# Mutating a minibinder against a DUF4123 protein

The binder covers a mixed surface on a DUF4123 domain-containing protein from Wielerella bovis: a largely nonpolar helical face, an exposed strand with basic residues along and beside it, and neighbouring loops. The target sequence may be just one domain of that protein.

Target sequence: MFYDQKSKWYCLDDLSGKTILNNLYLLCNLGGFGRGVKALLNPLKNNEQCSLFFGLPEDDYHQIRPMIFKIELPSQMLIVQNILQVAKYEDKLQYFVLIESQYMSVGDLQTHLKKFLHGQLKSGRTALVRFYDPVVFTQLEYIWPFDEQKIFWQPLDAWHLWNDNENVGISFIKENHD

Starting binder, 75 residues: MFSLAFALAIAPIFSEDPEQQAKDYVEVVQHFNATYTLDDKTKKKIRKILRENLGDDDDYVDKVAEALVKLLEEQ

Co-folded model of the target and the binder:
Amino acid sequence: MFYDQKSKWYCLDDLSGKTILNNLYLLCNLGGFGRGVKALLNPLKNNEQCSLFFGLPEDDYHQIRPMIFKIELPSQMLIVQNILQVAKYEDKLQYFVLIESQYMSVGDLQTHLKKFLHGQLKSGRTALVRFYDPVVFTQLEYIWPFDEQKIFWQPLDAWHLWNDNENVGISFIKENHD
Amino acid sequence: MFSLAFALAIAPIFSEDPEQQAKDYVEVVQHFNATYTLDDKTKKKIRKILRENLGDDDDYVDKVAEALVKLLEEQ
């Protein structure tokens, strides 16, 4: 079972005392950016990283693919804060998602999330389920069967997003005894 | 109830033909029975979403957006 709360990540409060025991990943939806995104992400250029679309036809569209970076903790906490601070100033917080997993590597996370990228329309045609977009993510409980929601969440411990329509950060956090 | 923004963010598989791409977006809008009003604000938002989905080829994005708006007006 998961609960939601106001996210500390997007409030830009001092996070220096926070202990995060899970692996932490930053997802950037590149489609939300123009020229400045490479400069903004440059501090993470040597991090473990992947394209969420790797091995899919959509990966050919380099300007729109979501990129996932493994964040090295605790040393890169300030780097993440600075990225989010710049994104807030530019009204682009909605294009960054923070993901926590106790055990998954970046490759494991890529493999897991890729299973949820495609869905079926009534016609039988395939659509891209852009769950990394907060507009989509907040509606998944209404479009996915409960069993699919359980499979999605099973290896995840937290999902942090910015809801631009409500001007608020939201954290979805796994409960320890469910 | 699903908004137009939600339906467009689901996105169809990419097509090289902008007319076909627009038809594919209409299929997604219909799949979710998304509600919308086509004022100038909404038309600007459609283009923004399409650029996020399709990339920075402004000519292609503009062709898809124009075709999509026309098809949505015909609903």
């Amino acid at each position: 079972m998961f609960y939601d709360q106001k996210s500390k990540w997007y409030c830009l409060d001092d996070l220096s005392g926070k202990t995060i025991l899970n692996n932490l990943y930053l997802l950037c939806n590149l489609g939300g950016f123009g020229r400045g995104v490479k400069a903004l992400l440059n501090p993470l250029k040597n991090n473990e990283q992947c394209s969420l679309f790797f091995g899919l036809p959509e990966d050919d569209y380099h300007q729109i693919r979501p990129m996932i970076f493994k964040i090295e903790l605790p040393s890169q906490m300030l780097i993440v804060q600075n990225i989010l601070q710049v994104a807030k100033y530019e009204d682009k917080l909605q294009y960054f998602v923070l993901i926590e997993s106790q055990y998954m590597s970046v490759g494991d996370l890529q493999t897991h999330l890729k299973k949820f990228l495609h869905g079926q329309l009534k016609s039988g045609r395939t659509a891209l389920v852009r769950f990394y977009d907060p507009v989509v993510f907040t509606q998944l409980e209404y479009i996915w069967p409960f069993d699919e929601q359980k499979i999605f969440w099973q290896p995840l411990d937290a999902w942090h997003l910015w809801n631009d329509n409500e001007n608020v950060g939201i954290s979805f956090i796994k409960e320890n005894h469910d | 109830m699903f908004s137009l923004a939600f339906a467009l963010a689901i996105a169809p598989i990419f097509s090289e033909d902008p007319e076909q791409q627009a038809k594919d977006y209409v299929e997604v809008v219909q799949h979710f029975n998304a509600t919308y009003t086509l004022d100038d604000k909404t038309k600007k938002k459609i283009r923004k979403i399409l650029r996020e989905n399709l990339g920075d080829d402004d000519d292609y994005v503009d062709k898809v957006a124009e075709a999509l708006v026309k098809l949505l007006e015909e609903q």

All structures and binding outcomes here come from computation, and none has been measured. Every mutation is in the binder, and each round builds on the running best, initially the starting design.

## Round 1: F6V and F14Y

What follows from F6V in the first helix and F14Y in the loop after it?

Prediction: Binding is reduced. Binder Phe6 lies across target Val135, Val136, Gln139 and Ile143, while valine reaches only Val135 and Gln139. Tyr14 keeps phenylalanine's contact with target Tyr61. Lost nonpolar coverage is a plausible cause, though neither mutation is tested alone.

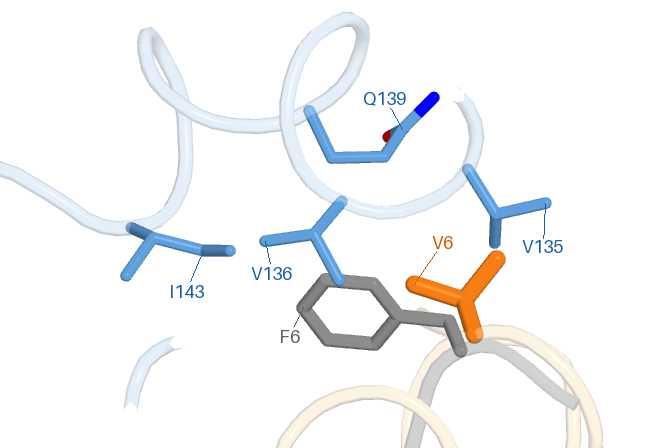
F6V beside target Val135, Val136, Gln139 and Ile143, with the old side chain gray, the new one orange and target residues blue. The close-ups each come from a single predicted structure, whose polar contacts are dashed; the description keeps to bonds found in a majority of the models.

## Round 2: F2A and R51V

How does the binder fare with F2A near its N-terminus and R51V in the third helix?

Prediction: It ranks worse. Binder Phe2 rests against target Ile143, whereas alanine makes no lasting contact. Position 51 only grazes target Gly31 either way, so the missing ring is the likelier explanation.

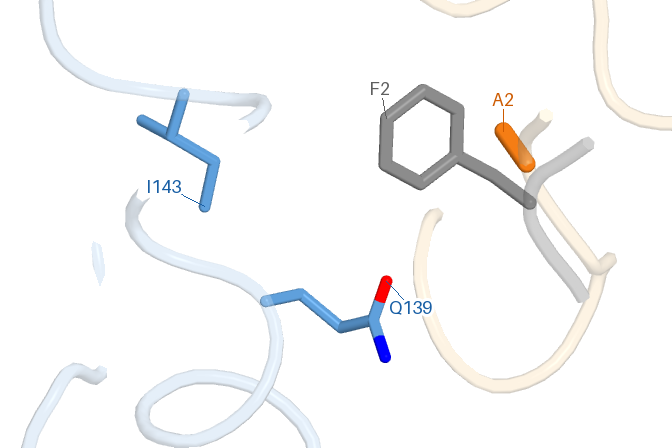
F2A with target Gln139 and Ile143.

## Round 3: A9V and E27K

What do A9V in the first helix and E27K in the second do?

Prediction: The pair is damaging. Valine turns alanine's glancing contacts into packing against target Arg130, Asp133 and Val136, with a backbone hydrogen bond to Arg130. However, binder Glu27 loses its salt bridge to target Arg125 and hydrogen bond to Ser123. Lysine puts a positive charge near that arginine, which may outweigh the added packing.

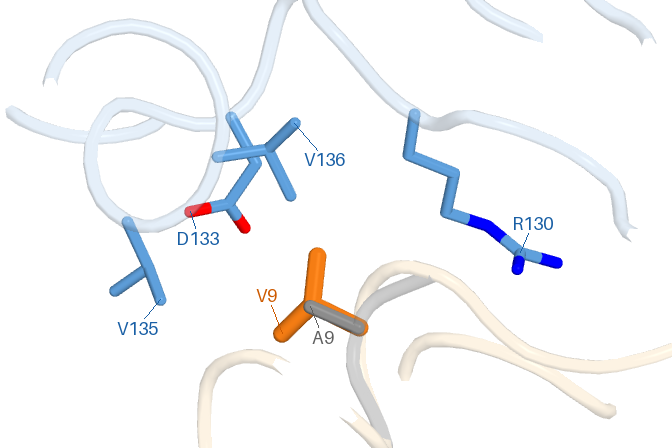
A9V among target Arg130, Asp133, Val135 and Val136.

## Round 4: T37V and L54Q

What happens with T37V in a loop and L54Q in the third helix?

Prediction: Binding is improved, and this design becomes the running best. Position 37 has no stable target contact before or after, and position 54 just brushes target Ile64 in both forms. The contacts do not explain the gain.

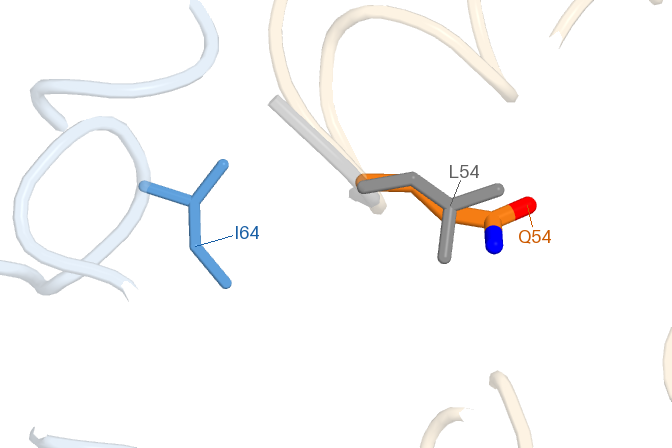
L54Q near target Ile64.

## Round 5: F2I and F14K

What comes of replacing two loop phenylalanines through F2I and F14K?

Prediction: Binding is greatly reduced. Isoleucine hardly reaches target Ile143, which binder Phe2 covered. Phe14 lay against target Tyr61 and Ile64, and lysine retains only Tyr61. Both sites probably suit a broad nonpolar ring, but their shares of the loss are unknown.

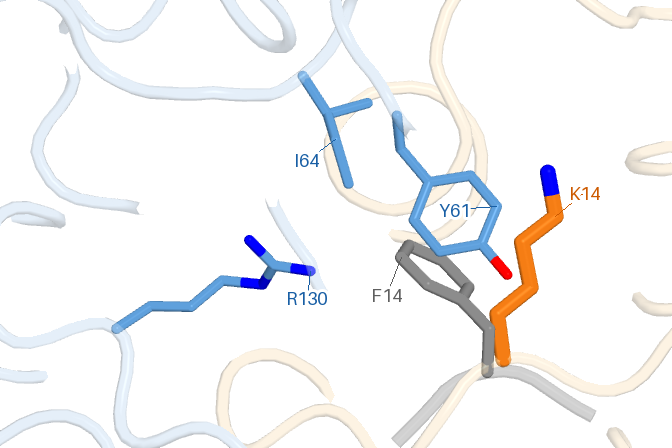
F14K with target Tyr61, Ile64 and Arg130.

## Round 6: K48A and E52Q

How does the third helix respond to K48A and E52Q?

Prediction: The pair is tolerated, ranking about level, and the running best stays. Alanine gives up lysine's faint contacts with target Gln94 and Tyr95. Like Glu52, glutamine sits against target Gly31, Gly32 and Tyr95, but it hydrogen-bonds to Asp133 instead of Tyr95. That also removes a like-charge pairing with Asp133, so gains and losses may cancel.

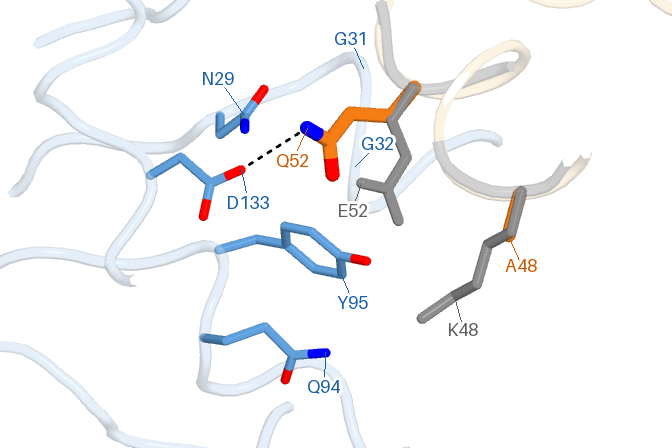
E52Q and K48A with target Asn29, Gly31, Gly32, Gln94, Tyr95 and Asp133.

## Round 7: A11I and H31E

What is the effect of A11I in the loop after the first helix and H31E in the second helix?

Prediction: The pair is advantageous, and both mutations join the running best. Isoleucine keeps alanine's backbone hydrogen bond with target Leu128 and adds side-chain contact with Leu128 and Arg130. In the preceding design, binder His31 only skims target Lys122, while glutamate settles against Leu121 and Lys122 and hydrogen-bonds to the Lys122 backbone. Either mutation could supply the gain.

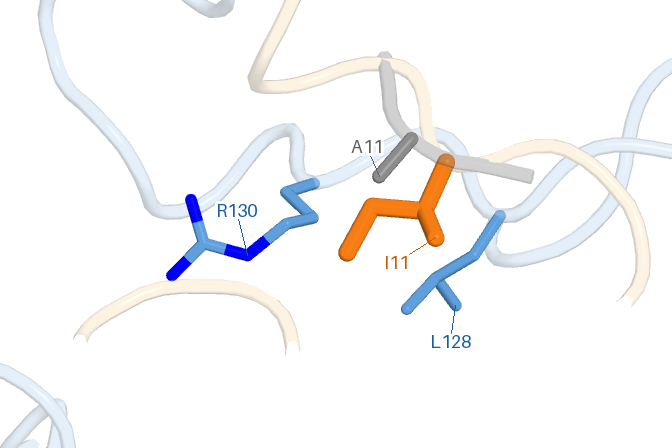
A11I beside target Leu128 and Arg130.

## Round 8: F6M and D24S

Where do F6M in the first helix and D24S in the second leave the design?

Prediction: It ranks far worse. Methionine keeps phenylalanine's contacts with target Val136, Gln139 and Ile143 and adds Val135. Serine, short and neutral, cannot reproduce the salt bridge from binder Asp24 to target Arg125. That is the clearest loss, although a flexible methionine may also fit less snugly than a ring.

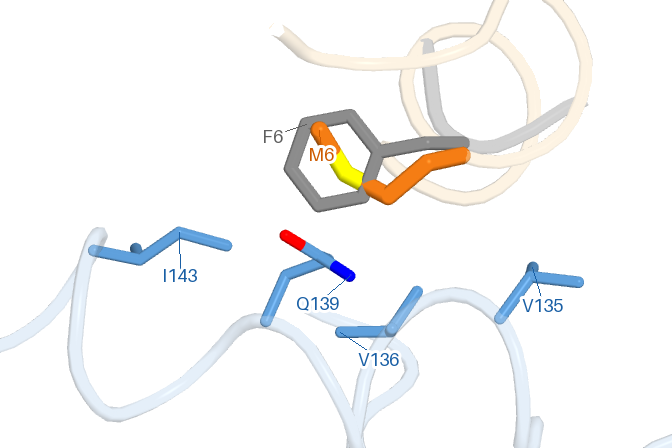
F6M against target Val135, Val136, Gln139 and Ile143.

## Round 9: A5M and N53W

What results from A5M in the first helix and N53W in the third?

Prediction: Binding falls sharply. Position 5 stays at the fringe of target Val135. Binder Asn53 touches and hydrogen-bonds to target Arg130, whereas tryptophan lies against Glu58, Ile64 and Leu128. The backbone bond between binder Ile13 and target Thr126 also disappears. The new packing seems a poor trade for these polar links.

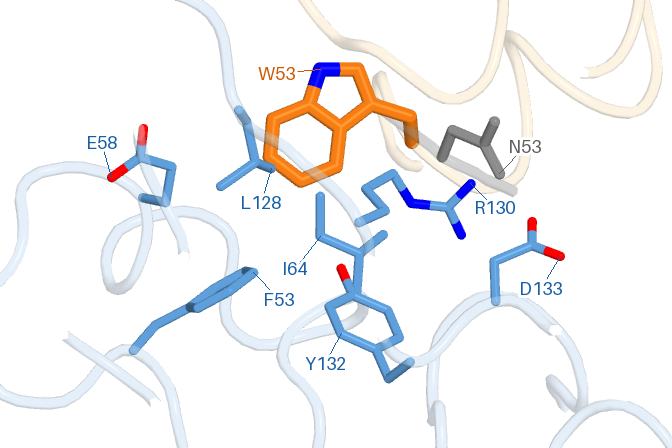
N53W amid target Phe53, Glu58, Ile64, Leu128, Arg130, Tyr132 and Asp133.

## Round 10: F6V and I13L

How does F6V fare alongside the loop mutation I13L?

Prediction: The combination is highly damaging. Valine touches target Val135 and Gln139 but loses phenylalanine's reach to Val136 and Ile143. Leucine preserves isoleucine's packing and backbone bond with target Thr126. As in round 1, the smaller side chain at position 6 is the main suspect.

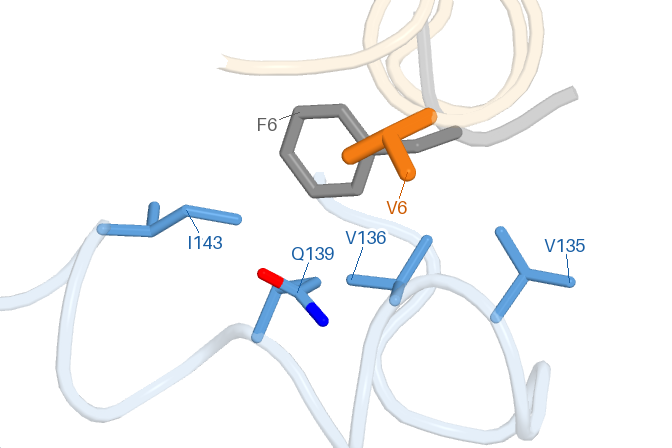
F6V with target Val135, Val136, Gln139 and Ile143.

## Round 11: A5L and E31G

What do A5L in the first helix and E31G in the second bring?

Prediction: Binding is much reduced. Leucine, like alanine, scarcely meets target Val135. Glycine gives up binder Glu31's packing against target Leu121 and Lys122 and its hydrogen bond to the Lys122 backbone. Glycine also tends to loosen helices, which could add to the cost.

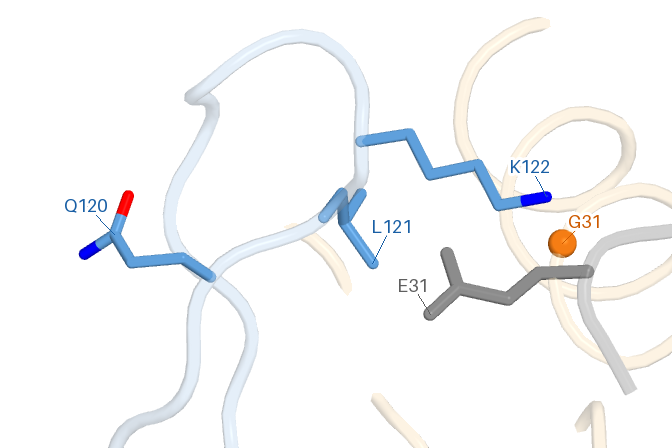
E31G near target Gln120, Leu121 and Lys122.

## Round 12: M1K and A5I

What follows from M1K at the N-terminus and A5I in the first helix?

Prediction: The design ranks worse. Lysine loses methionine's slight contact with target Gln139, and position 5 remains marginal to target Val135. These small differences explain little. Elsewhere, binder Ile13 loses its backbone bond with target Thr126, so the effect may be indirect.

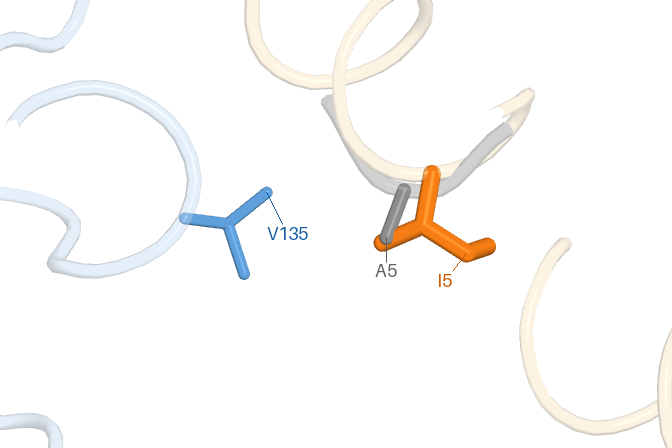
A5I near target Val135.

## Round 13: F2I and F32Q

What happens when F2I is paired with F32Q in the second helix?

Prediction: Binding drops steeply. Binder Phe2 contacts target Gln139 and Ile143, and Phe32 also meets Ile143. Isoleucine merely grazes Gln139, and glutamine has no persistent target contact. Taking both rings away from Ile143 probably leaves this nonpolar patch poorly covered.

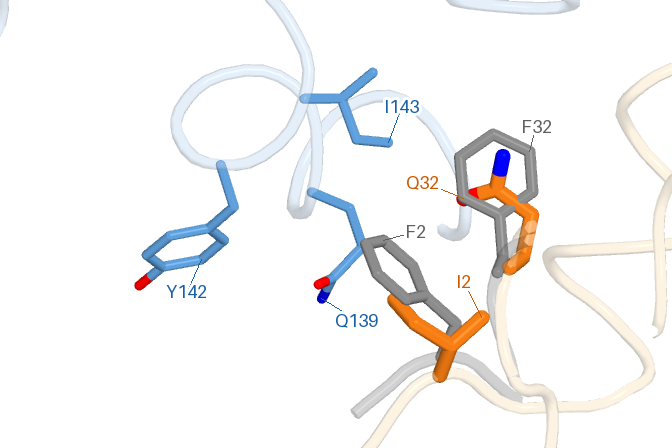
F2I and F32Q with target Gln139, Tyr142 and Ile143.

## Round 14: I11V and N53P

How do I11V in the loop and N53P in the third helix affect the design?

Prediction: It ranks far worse. Valine keeps isoleucine's backbone bond with target Leu128 and its contacts with Leu128 and Arg130. Proline only brushes target Ile64 and Arg130, losing asparagine's hydrogen bond to the arginine, as tryptophan did. It may also distort the helix, making N53P the likelier cause.

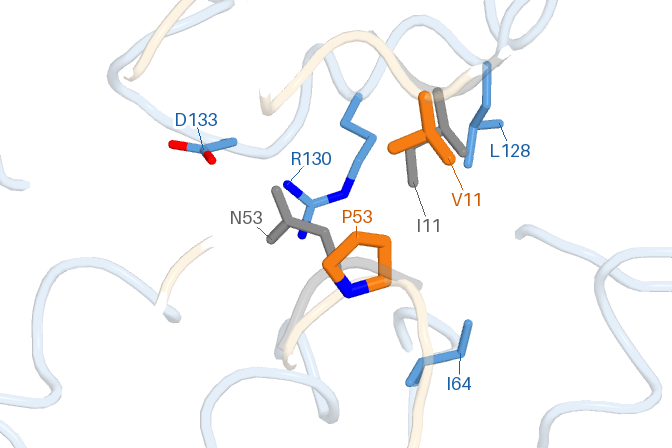
I11V and N53P with target Ile64, Leu128, Arg130 and Asp133.

## Round 15: E27H and Q54H

What comes of placing histidines in the second and third helices through E27H and Q54H?

Prediction: Binding is reduced. Binder Glu27's hydrogen bond to target Ser123 gives way to histidine's packing and hydrogen bond with Arg125. Position 54 remains peripheral to target Ile64. A mostly neutral histidine may suit this basic region less well than glutamate does.

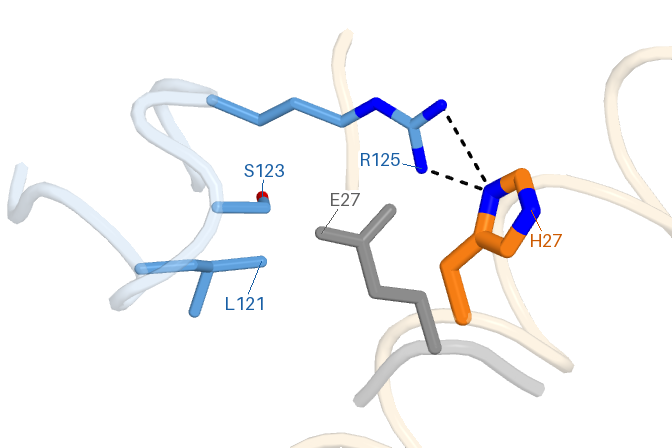
E27H beside target Leu121, Ser123 and Arg125.

## Round 16: A9G and I13G

What is the outcome of A9G in the first helix and I13G in the following loop?

Prediction: Binding is improved, and both mutations enter the running best. Gly9 keeps alanine's backbone hydrogen bond with target Arg130, while Gly13 loses isoleucine's packing and backbone bond with target Thr126. Meanwhile, binder Phe14 gains contact with target Glu58 and Ile64. Glycine's flexibility may let the loop seat this ring better, though neither mutation can be credited alone.

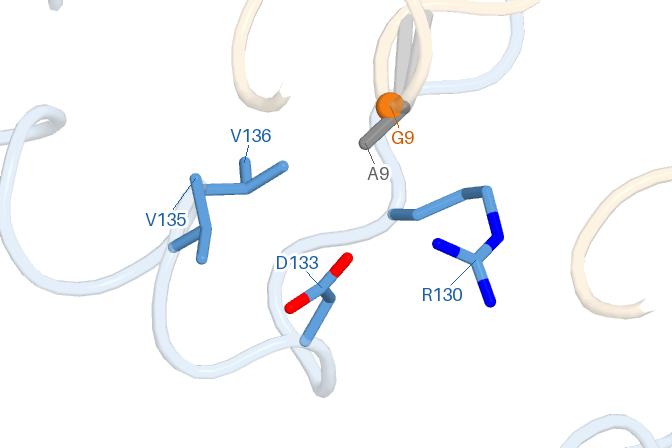
A9G with target Arg130, Asp133, Val135 and Val136.

## Round 17: E27D and G55V

How does the binder respond to E27D in the second helix and G55V in the loop after the third?

Prediction: The pair is damaging. Aspartate keeps the charge but loses glutamate's salt bridge to target Arg125 and hydrogen bond to Ser123, presumably because it is shorter. Valine meets target Tyr61, where glycine only skimmed Gln63 and Ile64, but it could also strain the loop.

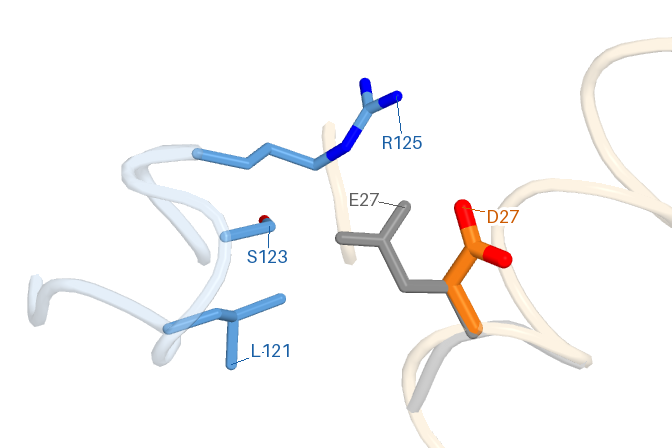
E27D with target Leu121, Ser123 and Arg125.

## The final design

The overall best comes from round 16 and carries A9G, A11I, I13G, H31E, T37V and L54Q. Its predicted binding is far better than that of the starting design, and its interface is modelled with confidence.

Final sequence: MFSLAFALGIIPGFSEDPEQQAKDYVEVVQEFNATYVLDDKTKKKIRKILRENQGDDDDYVDKVAEALVKLLEEQ

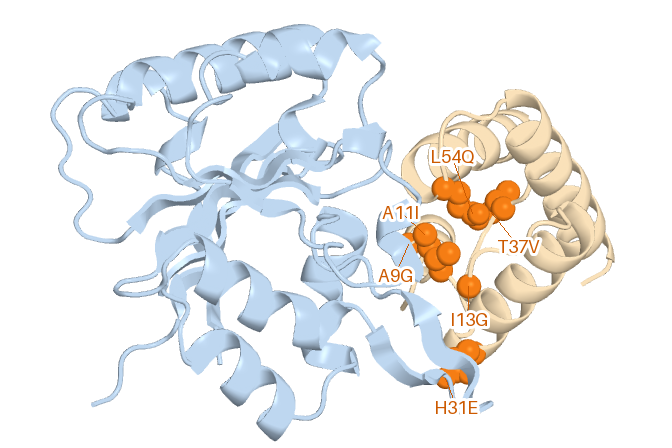
The whole final complex, with the target pale blue, the binder pale orange and side chains that differ from the start as orange spheres.

## What this target wants from a binder

Because mutations came in pairs, preferences at single positions are inferences. The predictions favor phenylalanines at binder positions 2, 6 and 32, which together cover target Val135, Val136, Gln139 and Ile143. Binder Phe14 supplies another ring against target Glu58, Tyr61, Ile64 and Leu128.

Along the target strand, they favor backbone hydrogen bonds from binder Gly9 to target Arg130 and from binder Ile11 to target Leu128, with the isoleucine adding nonpolar contact and a flexible Gly13 nearby.

The basic region is predicted to suit acids with enough reach: binder Asp24 and Glu27 for target Arg125, and binder Glu31 for target Lys122. Binder Asn53 offers target Arg130 a compact hydrogen-bonding partner. Binder positions 48 and 52 appear more forgiving, and the contacts leave the roles of Val37 and Gln54 unexplained.

The predictions argue against replacing the phenylalanines, removing or reversing the acidic charges, shortening Glu27, or putting tryptophan or proline at position 53. Larger side chains at position 5 add no firm contact, and every design carrying one ranks worse.